The target is a DUF4156 domain-containing protein from Weeksellaceae.

Target sequence: MRYILPFTVLFLASCESSNDKCDCTQQRWERTAEYQGTSQTIVAATPWSGMGTEEPIGSNDCSLDGSLASAGVQTSTVLPNGNTRKEEYEYRITCY

Starting minibinder sequence: DLEKIRKGIRILKNYIAYLESPEYAPVSEEKMKKAVEILLKIFREKAKEGKITEEEFKELEKYYYEGSLEAYKKGKELAKKLYRKVRQ

In silico complex, binder last:
């Protein structure tokens, strides 16, 4: 019996306690973006800016850190030059 | 104190994000340094209470003193780890 260990050792090494216990929140972020015509090419945008406060979400999963919970367009307006201005939002997840 | 730690970590995260991509709203160096001062003050107290080790506190202090982008990233991750030790 020379070698039966590799899976068992790897499995034990991957059982790290407490890695999955984060405090996760979400926060709304907003920008205004102008698109060329009706295309998806951005010609101007304000920086993404955090709004309001962080709100707890019901997850402890540390792997959610940096992901989007949701995103969308609050308003969309056709400008006189034919471009489209969108007020966009994202709810971004931060895990601590 | 836990909320202050989270706020400090969030400010540091946003500072790093701006440095890596101009699409994010700027965070001033002054605001980031104030957040770091608050984090170090709180974690120094937690080290005195034995909730984190002196070595862990000194490592955090070293990252913030070094001040490179990579040091701030390491400091942020260490601060998150220490937050999780303290919240118990």
């Amino acid at each position: 019996m020379r070698y039966i260990l590799p899976f068992t050792v790897l499995f034990l090494a991957s059982c790290e306690s407490s890695n999955d216990k984060c405090d996760c929140t979400q926060q709304r972020w907003e920008r205004t973006a102008e698109y060329q015509g009706t295309s998806q090419t951005i010609v101007a945008a304000t920086p993404w800016s955090g709004m309001g406060t962080e709100e707890p979400i019901g997850s402890n999963d540390c792997s959610l850190d940096g992901s989007l919970a949701s995103a969308g367009v609050q308003t969309s307006t056709v400008l006189p030059n034919g471009n489209t201005r969108k007020e966009e939002y994202e709810y971004r997840i931060t895990c601590y | 104190d836990l909320e202050k730690i989270r706020k400090g970590i969030r400010i540091l995260k946003n500072y790093i994000a701006y440095l890596e991509s101009p699409e994010y709203a700027p965070v001033s160096e002054e605001k980031m340094k104030k957040a770091v001062e608050i984090l170090l003050k709180i974690f120094r107290e937690k080290a005195k209470e034995g909730k984190i080790t002196e070595e862990e506190f000194k490592e955090l202090e070293k990252y913030y003193y070094e001040g490179s982008l990579e040091a701030y990233k390491k400091g942020k991750e260490l601060a998150k780890k220490l937050y999780r030790k303290v919240r118990q």

All structures and outcomes here came from computation rather than measurement, so real binding may differ.

## Variant 1: R87L

R87L, in the binder's fourth helix, was predicted to destabilize the complex severely relative to the starting design. The arginine had formed a salt bridge with target D23 and a hydrogen bond to the backbone of target K21. Leucine can make neither, and the variant could not be placed reliably on the target, which suggested that these polar contacts helped anchor the helix.

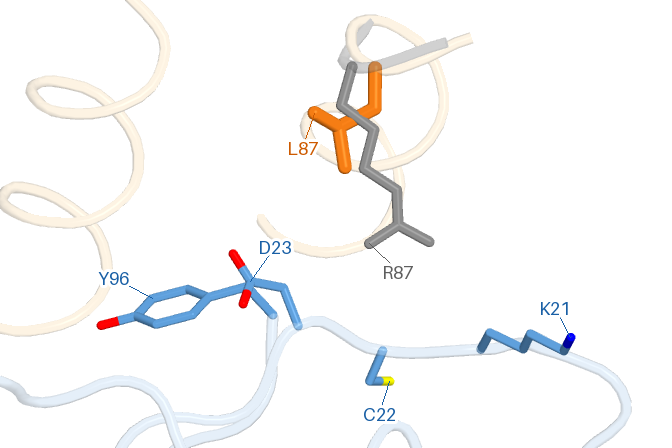
R87L near target K21, C22, D23 and Y96, with the old side chain in gray, the new one in orange and target residues in blue. The close-ups each come from a single predicted structure, whose polar contacts are dashed; the text follows the consensus of the predictions, so the two can differ.

## Variant 2: M32V

With M32V, in the binder's second helix, the ranking was essentially unchanged. Neither methionine nor valine kept in contact with the target. Elsewhere, binder Y24 gained a hydrogen bond to target R92, without a clear benefit. The starting design stayed in place.

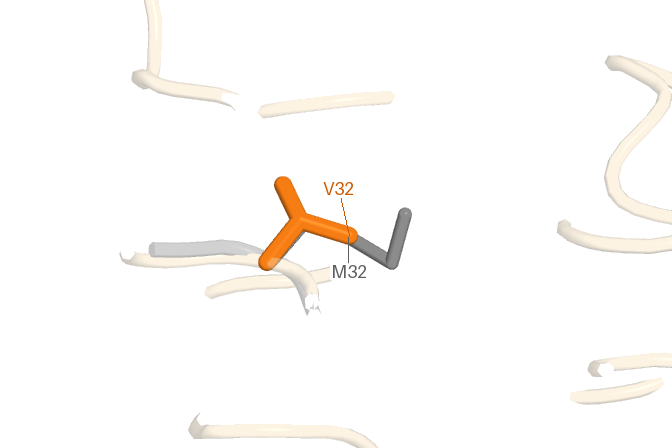
M32V, with no target residue close enough to be drawn.

## Variant 3: R6Y

The calculation strongly disfavored R6Y, in the binder's first helix. Tyrosine rested against target Y96, as arginine had. Binder Y24 gained contact with target W29, but binder A25 lost its packing against target S49, and binder Y83 lost its packing against target D23. The rigid ring may have fitted less well than a flexible chain and shifted the binder.

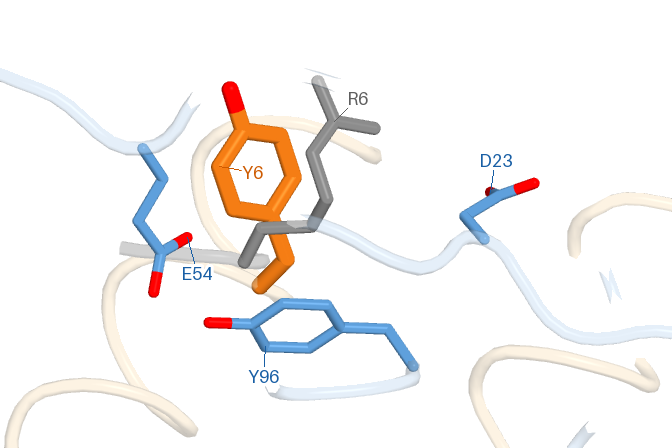
R6Y with target D23, E54 and Y96.

## Variant 4: Y83I

Y83I, in the binder's fourth helix, brought a large predicted loss. Tyrosine had packed against target D23 and Y96 and hydrogen-bonded to D23. Isoleucine, shorter and without a hydroxyl, kept only the Y96 contact, and binder K80 lost its hydrogen bond to the backbone of target C95. New links from binder R6 to target D23 and from binder R87 to the target Y96 backbone apparently did not compensate.

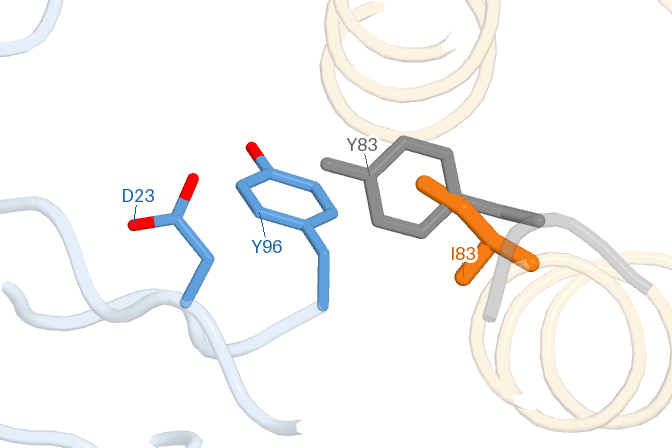
Y83I with target D23 and Y96.

## Variant 5: R87Y

The modelled interface deteriorated sharply with R87Y. Tyrosine made no lasting target contact in place of arginine's bonds to target K21 and D23. Binder Y83 also lost its hold on D23, and binder K13 stopped packing against target T94, although binder R6 formed a salt bridge with D23. Together with the leucine result, this suggested that position 87 needed a long, positively charged hydrogen-bond donor.

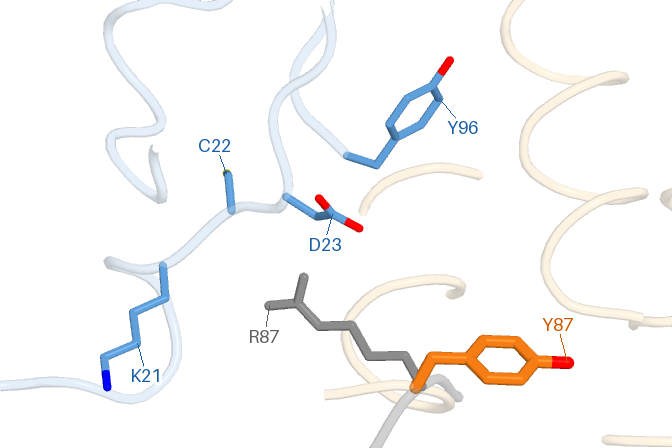
R87Y with target K21, C22, D23 and Y96.

## Variant 6: R84G

R84G, also in the binder's fourth helix, ranked far lower than the starting design. Arginine had lain against target C22 and Y96, and with glycine no dependable binding arrangement emerged. Removing the side chain probably cost that packing, and glycine's flexibility may also have weakened the helix.

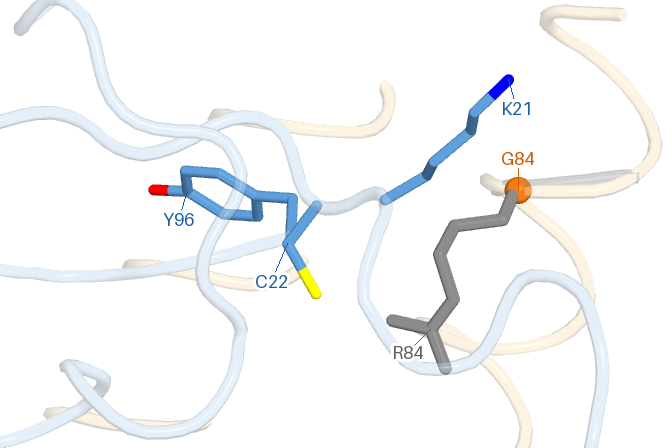
R84G, laid onto the earlier design's pose, with target K21, C22 and Y96.

## Variant 7: A25L

A25L, in the loop after the binder's first helix, was heavily disfavored by the calculation. Like alanine, leucine packed against target S49 and made a backbone-to-backbone hydrogen bond with target W48. It also reached target P47, while binder R84 lost contact with target C22. A branched, nonpolar group may have been an awkward fit beside this target loop, though the contacts did not fully explain so large a drop.

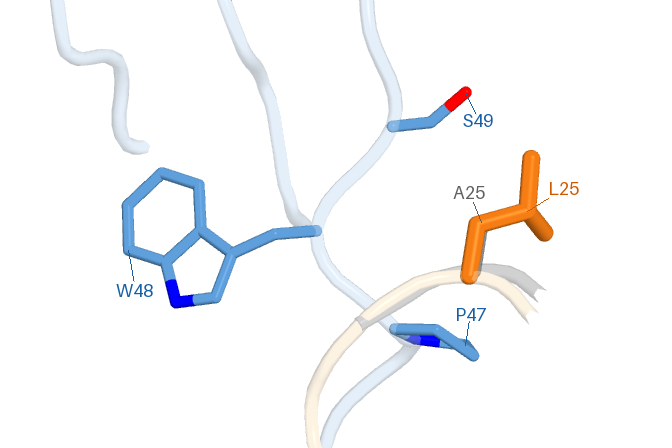
A25L with target P47, W48 and S49.

## Variant 8: R84L

A large predicted loss followed R84L. The model found no convincing placement for the binder once leucine replaced the arginine lying against target C22 and Y96. Leucine favors helices, so glycine's flexibility could not account for both results at this position. Arginine's reach or its charged tip seemed more likely to matter.

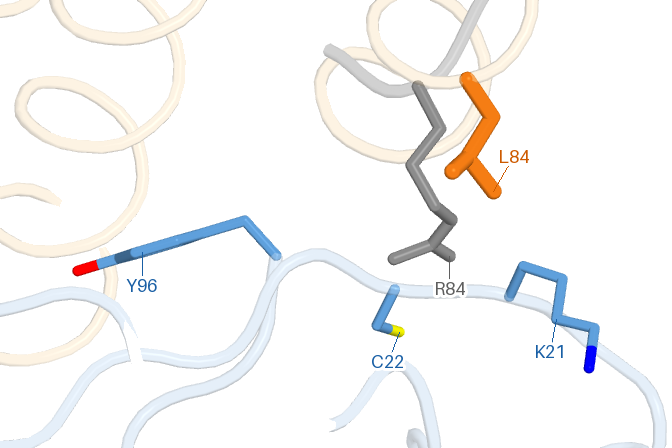
R84L with target K21, C22 and Y96.

## Variant 9: R10I

R10I, in the binder's first helix, ranked lower than the starting design. Arginine had packed against target E54 and formed a salt bridge with it. Isoleucine still touched E54 and also met target T94, but the salt bridge was gone and binder K13 no longer packed against T94. Nonpolar contact appeared to be a poor substitute for charge pairing here.

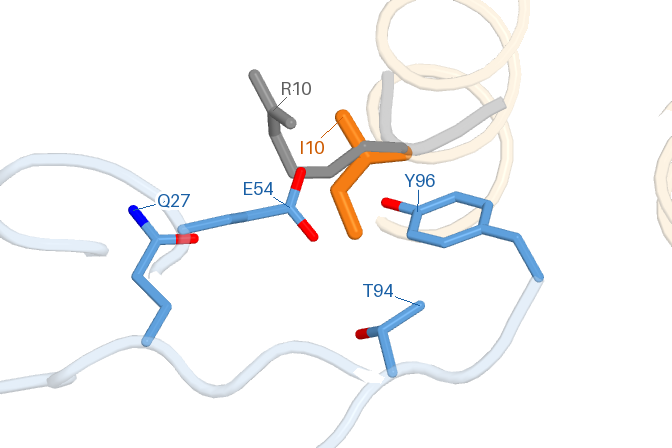
R10I with target Q27, E54, T94 and Y96.

## Variant 10: A25E

A25E was predicted to stabilize the complex. Glutamate kept alanine's backbone hydrogen bond with target W48 and its packing against target S49. It added contact with target W29 and hydrogen bonds to S49 and the backbone of target G50. Since leucine had ranked far lower here, the benefit probably came from a polar tip able to engage the target loop, rather than from size alone. The edit was carried forward, making this the best design so far.

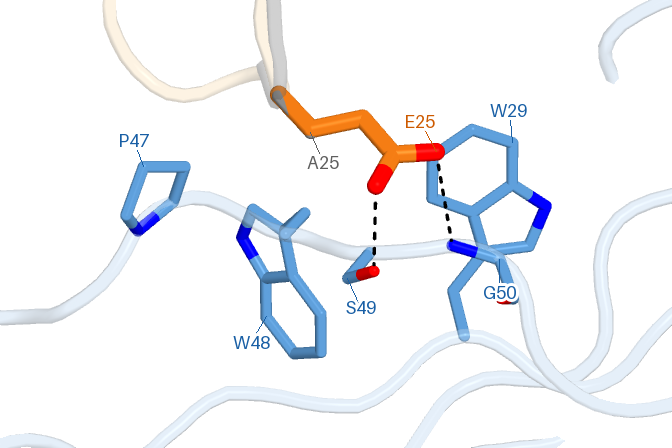
A25E with target W29, P47, W48, S49 and G50.

## Variant 11: N14E

Adding N14E, in the binder's first helix, to the A25E design was predicted to destabilize the complex greatly. Asparagine had rested against target W29, and with glutamate the binder's position became uncertain. A longer, negatively charged side chain may have been unwelcome beside the tryptophan and the acidic target E90, although no reliable contacts were available to confirm this.

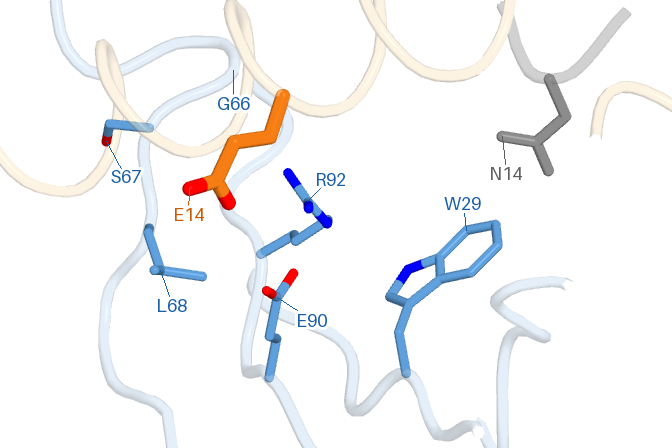
N14E, laid onto the earlier design's pose, with target W29, G66, S67, L68, E90 and R92.

## Variant 12: Q88L

Q88L, at the binder's last residue, ranked level with the best design so far. Glutamine had only grazed target N19, and leucine had no consistent partner on the target. This end of the chain seemed to contribute little, and the edit was not kept.

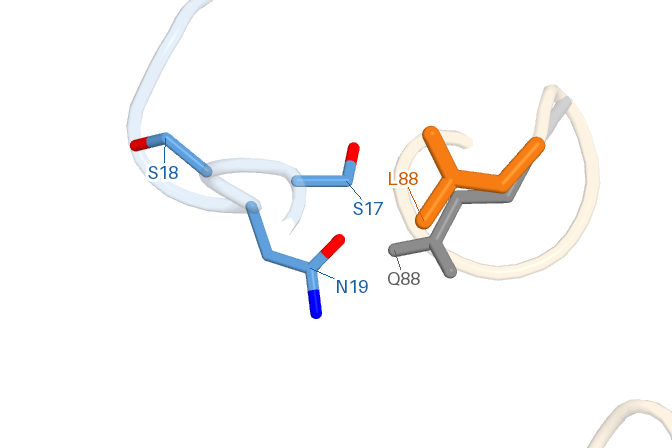
Q88L with target S17, S18 and N19.

## Variant 13: R84Y

R84Y ranked far below the best design so far. In that design, the arginine packed against target N19, C22 and Y96 and hydrogen-bonded to the N19 backbone. Tyrosine, like glycine and leucine, left the model unsure where the binder sat. Neither aliphatic nor aromatic bulk appeared able to replace a long, flexible chain with a charged end.

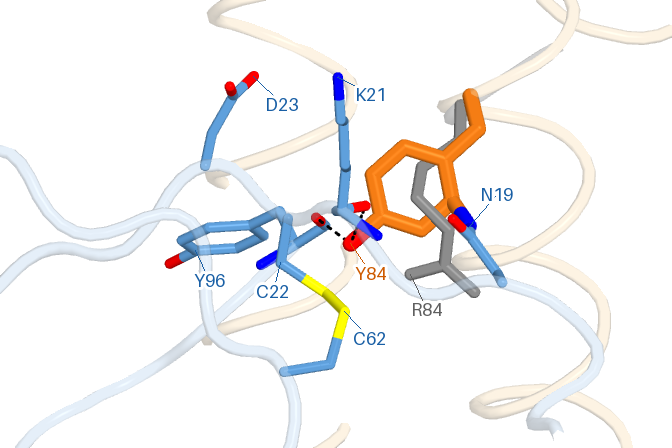
R84Y with target N19, K21, C22, D23, C62 and Y96.

## Variant 14: R6M

The calculation was indifferent to R6M. Methionine lay against target Y96 just as arginine had, and no other contacts changed. Set beside the tyrosine result, this suggested that binder position 6 needed a flexible, unbranched chain more than a positive charge. Arginine was retained.

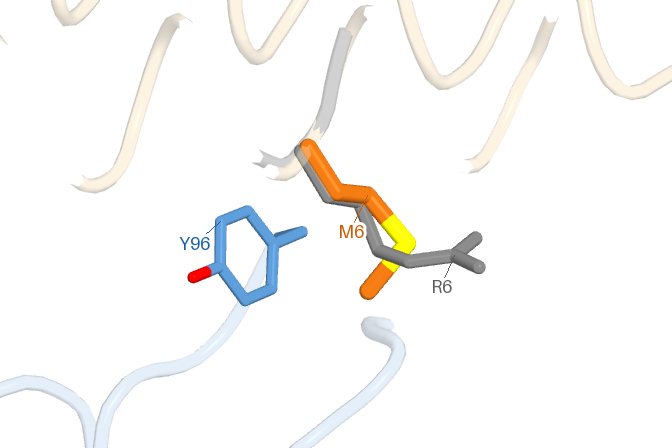
R6M with target Y96.

## Variant 15: A17L

The modelled interface improved with A17L, in the binder's first helix. Alanine had made no regular contact with the target, and leucine only brushed target W29. The clearer change was at binder Y24, which now packed against W29 and hydrogen-bonded to target E90. Leucine may therefore have acted indirectly, by settling the tyrosine against the target. The edit joined A25E in the best design so far.

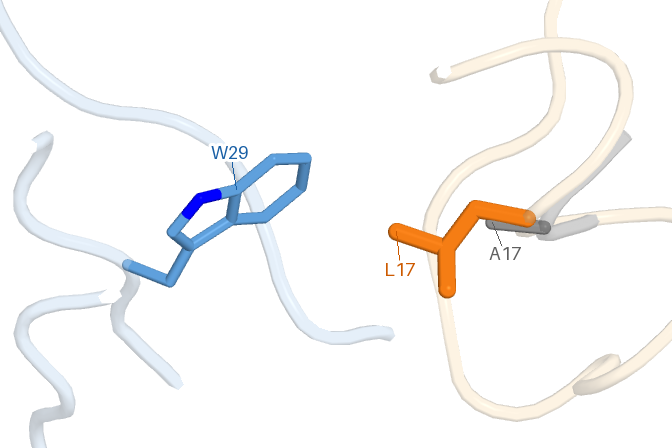
A17L with target W29.

## Variant 16: E77D

E77D, in the binder's fourth helix, produced neither a predicted gain nor a predicted loss. Glutamate had sat close to the like-charged target D65, whereas the shorter aspartate had no persistent target contact. Any repulsion relieved was apparently too small to matter, and the edit was not kept.

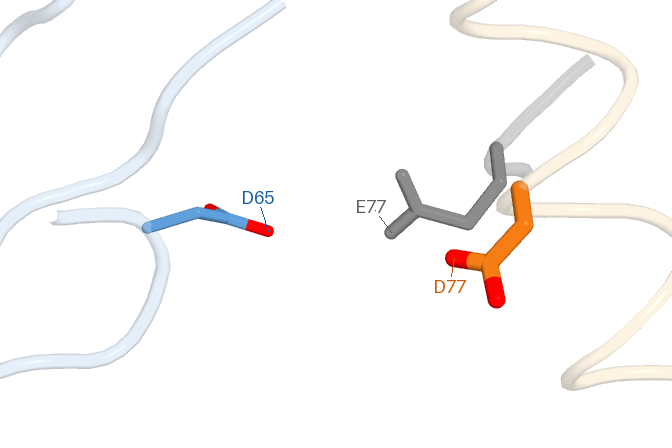
E77D with target D65.

## The final design

The best design overall carried A17L and A25E. It ranked far higher than the starting design, and its interface was predicted with confidence.

Final sequence: DLEKIRKGIRILKNYILYLESPEYEPVSEEKMKKAVEILLKIFREKAKEGKITEEEFKELEKYYYEGSLEAYKKGKELAKKLYRKVRQ

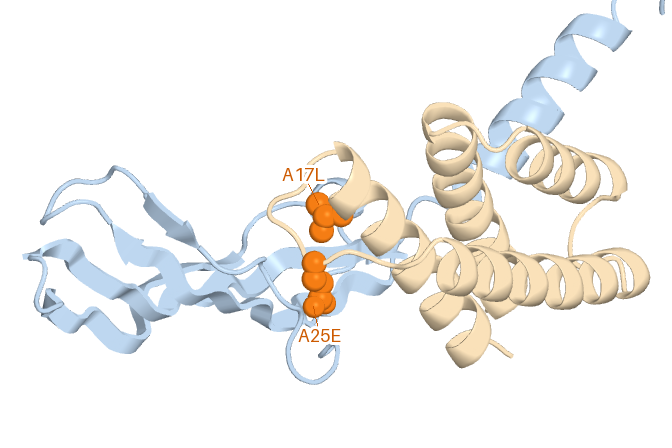
The whole final complex, with the target in pale blue, the binder in pale orange and the side chains that differ from the start as orange spheres.

## What the predictions favored on this target

Around target K21, C22, D23 and Y96, the predictions favored the original side chains of the binder's fourth helix. R87 supplied a positive charge for target D23 and a hydrogen bond to the K21 backbone. Y83 offered a ring for packing and a hydroxyl for D23, while R84 lay along target C22 and Y96 and reached the N19 backbone. Every replacement tried at these positions brought a large predicted loss. Binder K80 paired with target D65 and bonded to the C95 backbone, but was never edited.

On the binder's first helix, the calculation preferred a flexible chain at position 6, arginine or methionine, against target Y96. It also favored a positive charge at position 10 facing target E54, and neutral asparagine at position 14 beside target W29. Binder I9 and K13, also untested, contacted target Y96 and T94, respectively.

The predicted gains came near target W29 and the loop from W48 to G50. Binder E23 and E25 held W48 through backbone hydrogen bonds. Position 25 did best with a polar side chain that could bond to target S49 and G50, and leucine at position 17 seemed to help binder Y24 engage target W29 and E90.

The edits at binder positions 32, 77 and 88 made little difference. The predictions argued against an aromatic ring at position 6, glutamate at position 14, leucine at position 25, and above all against trading the interface's salt bridges and hydrogen bonds for nonpolar bulk.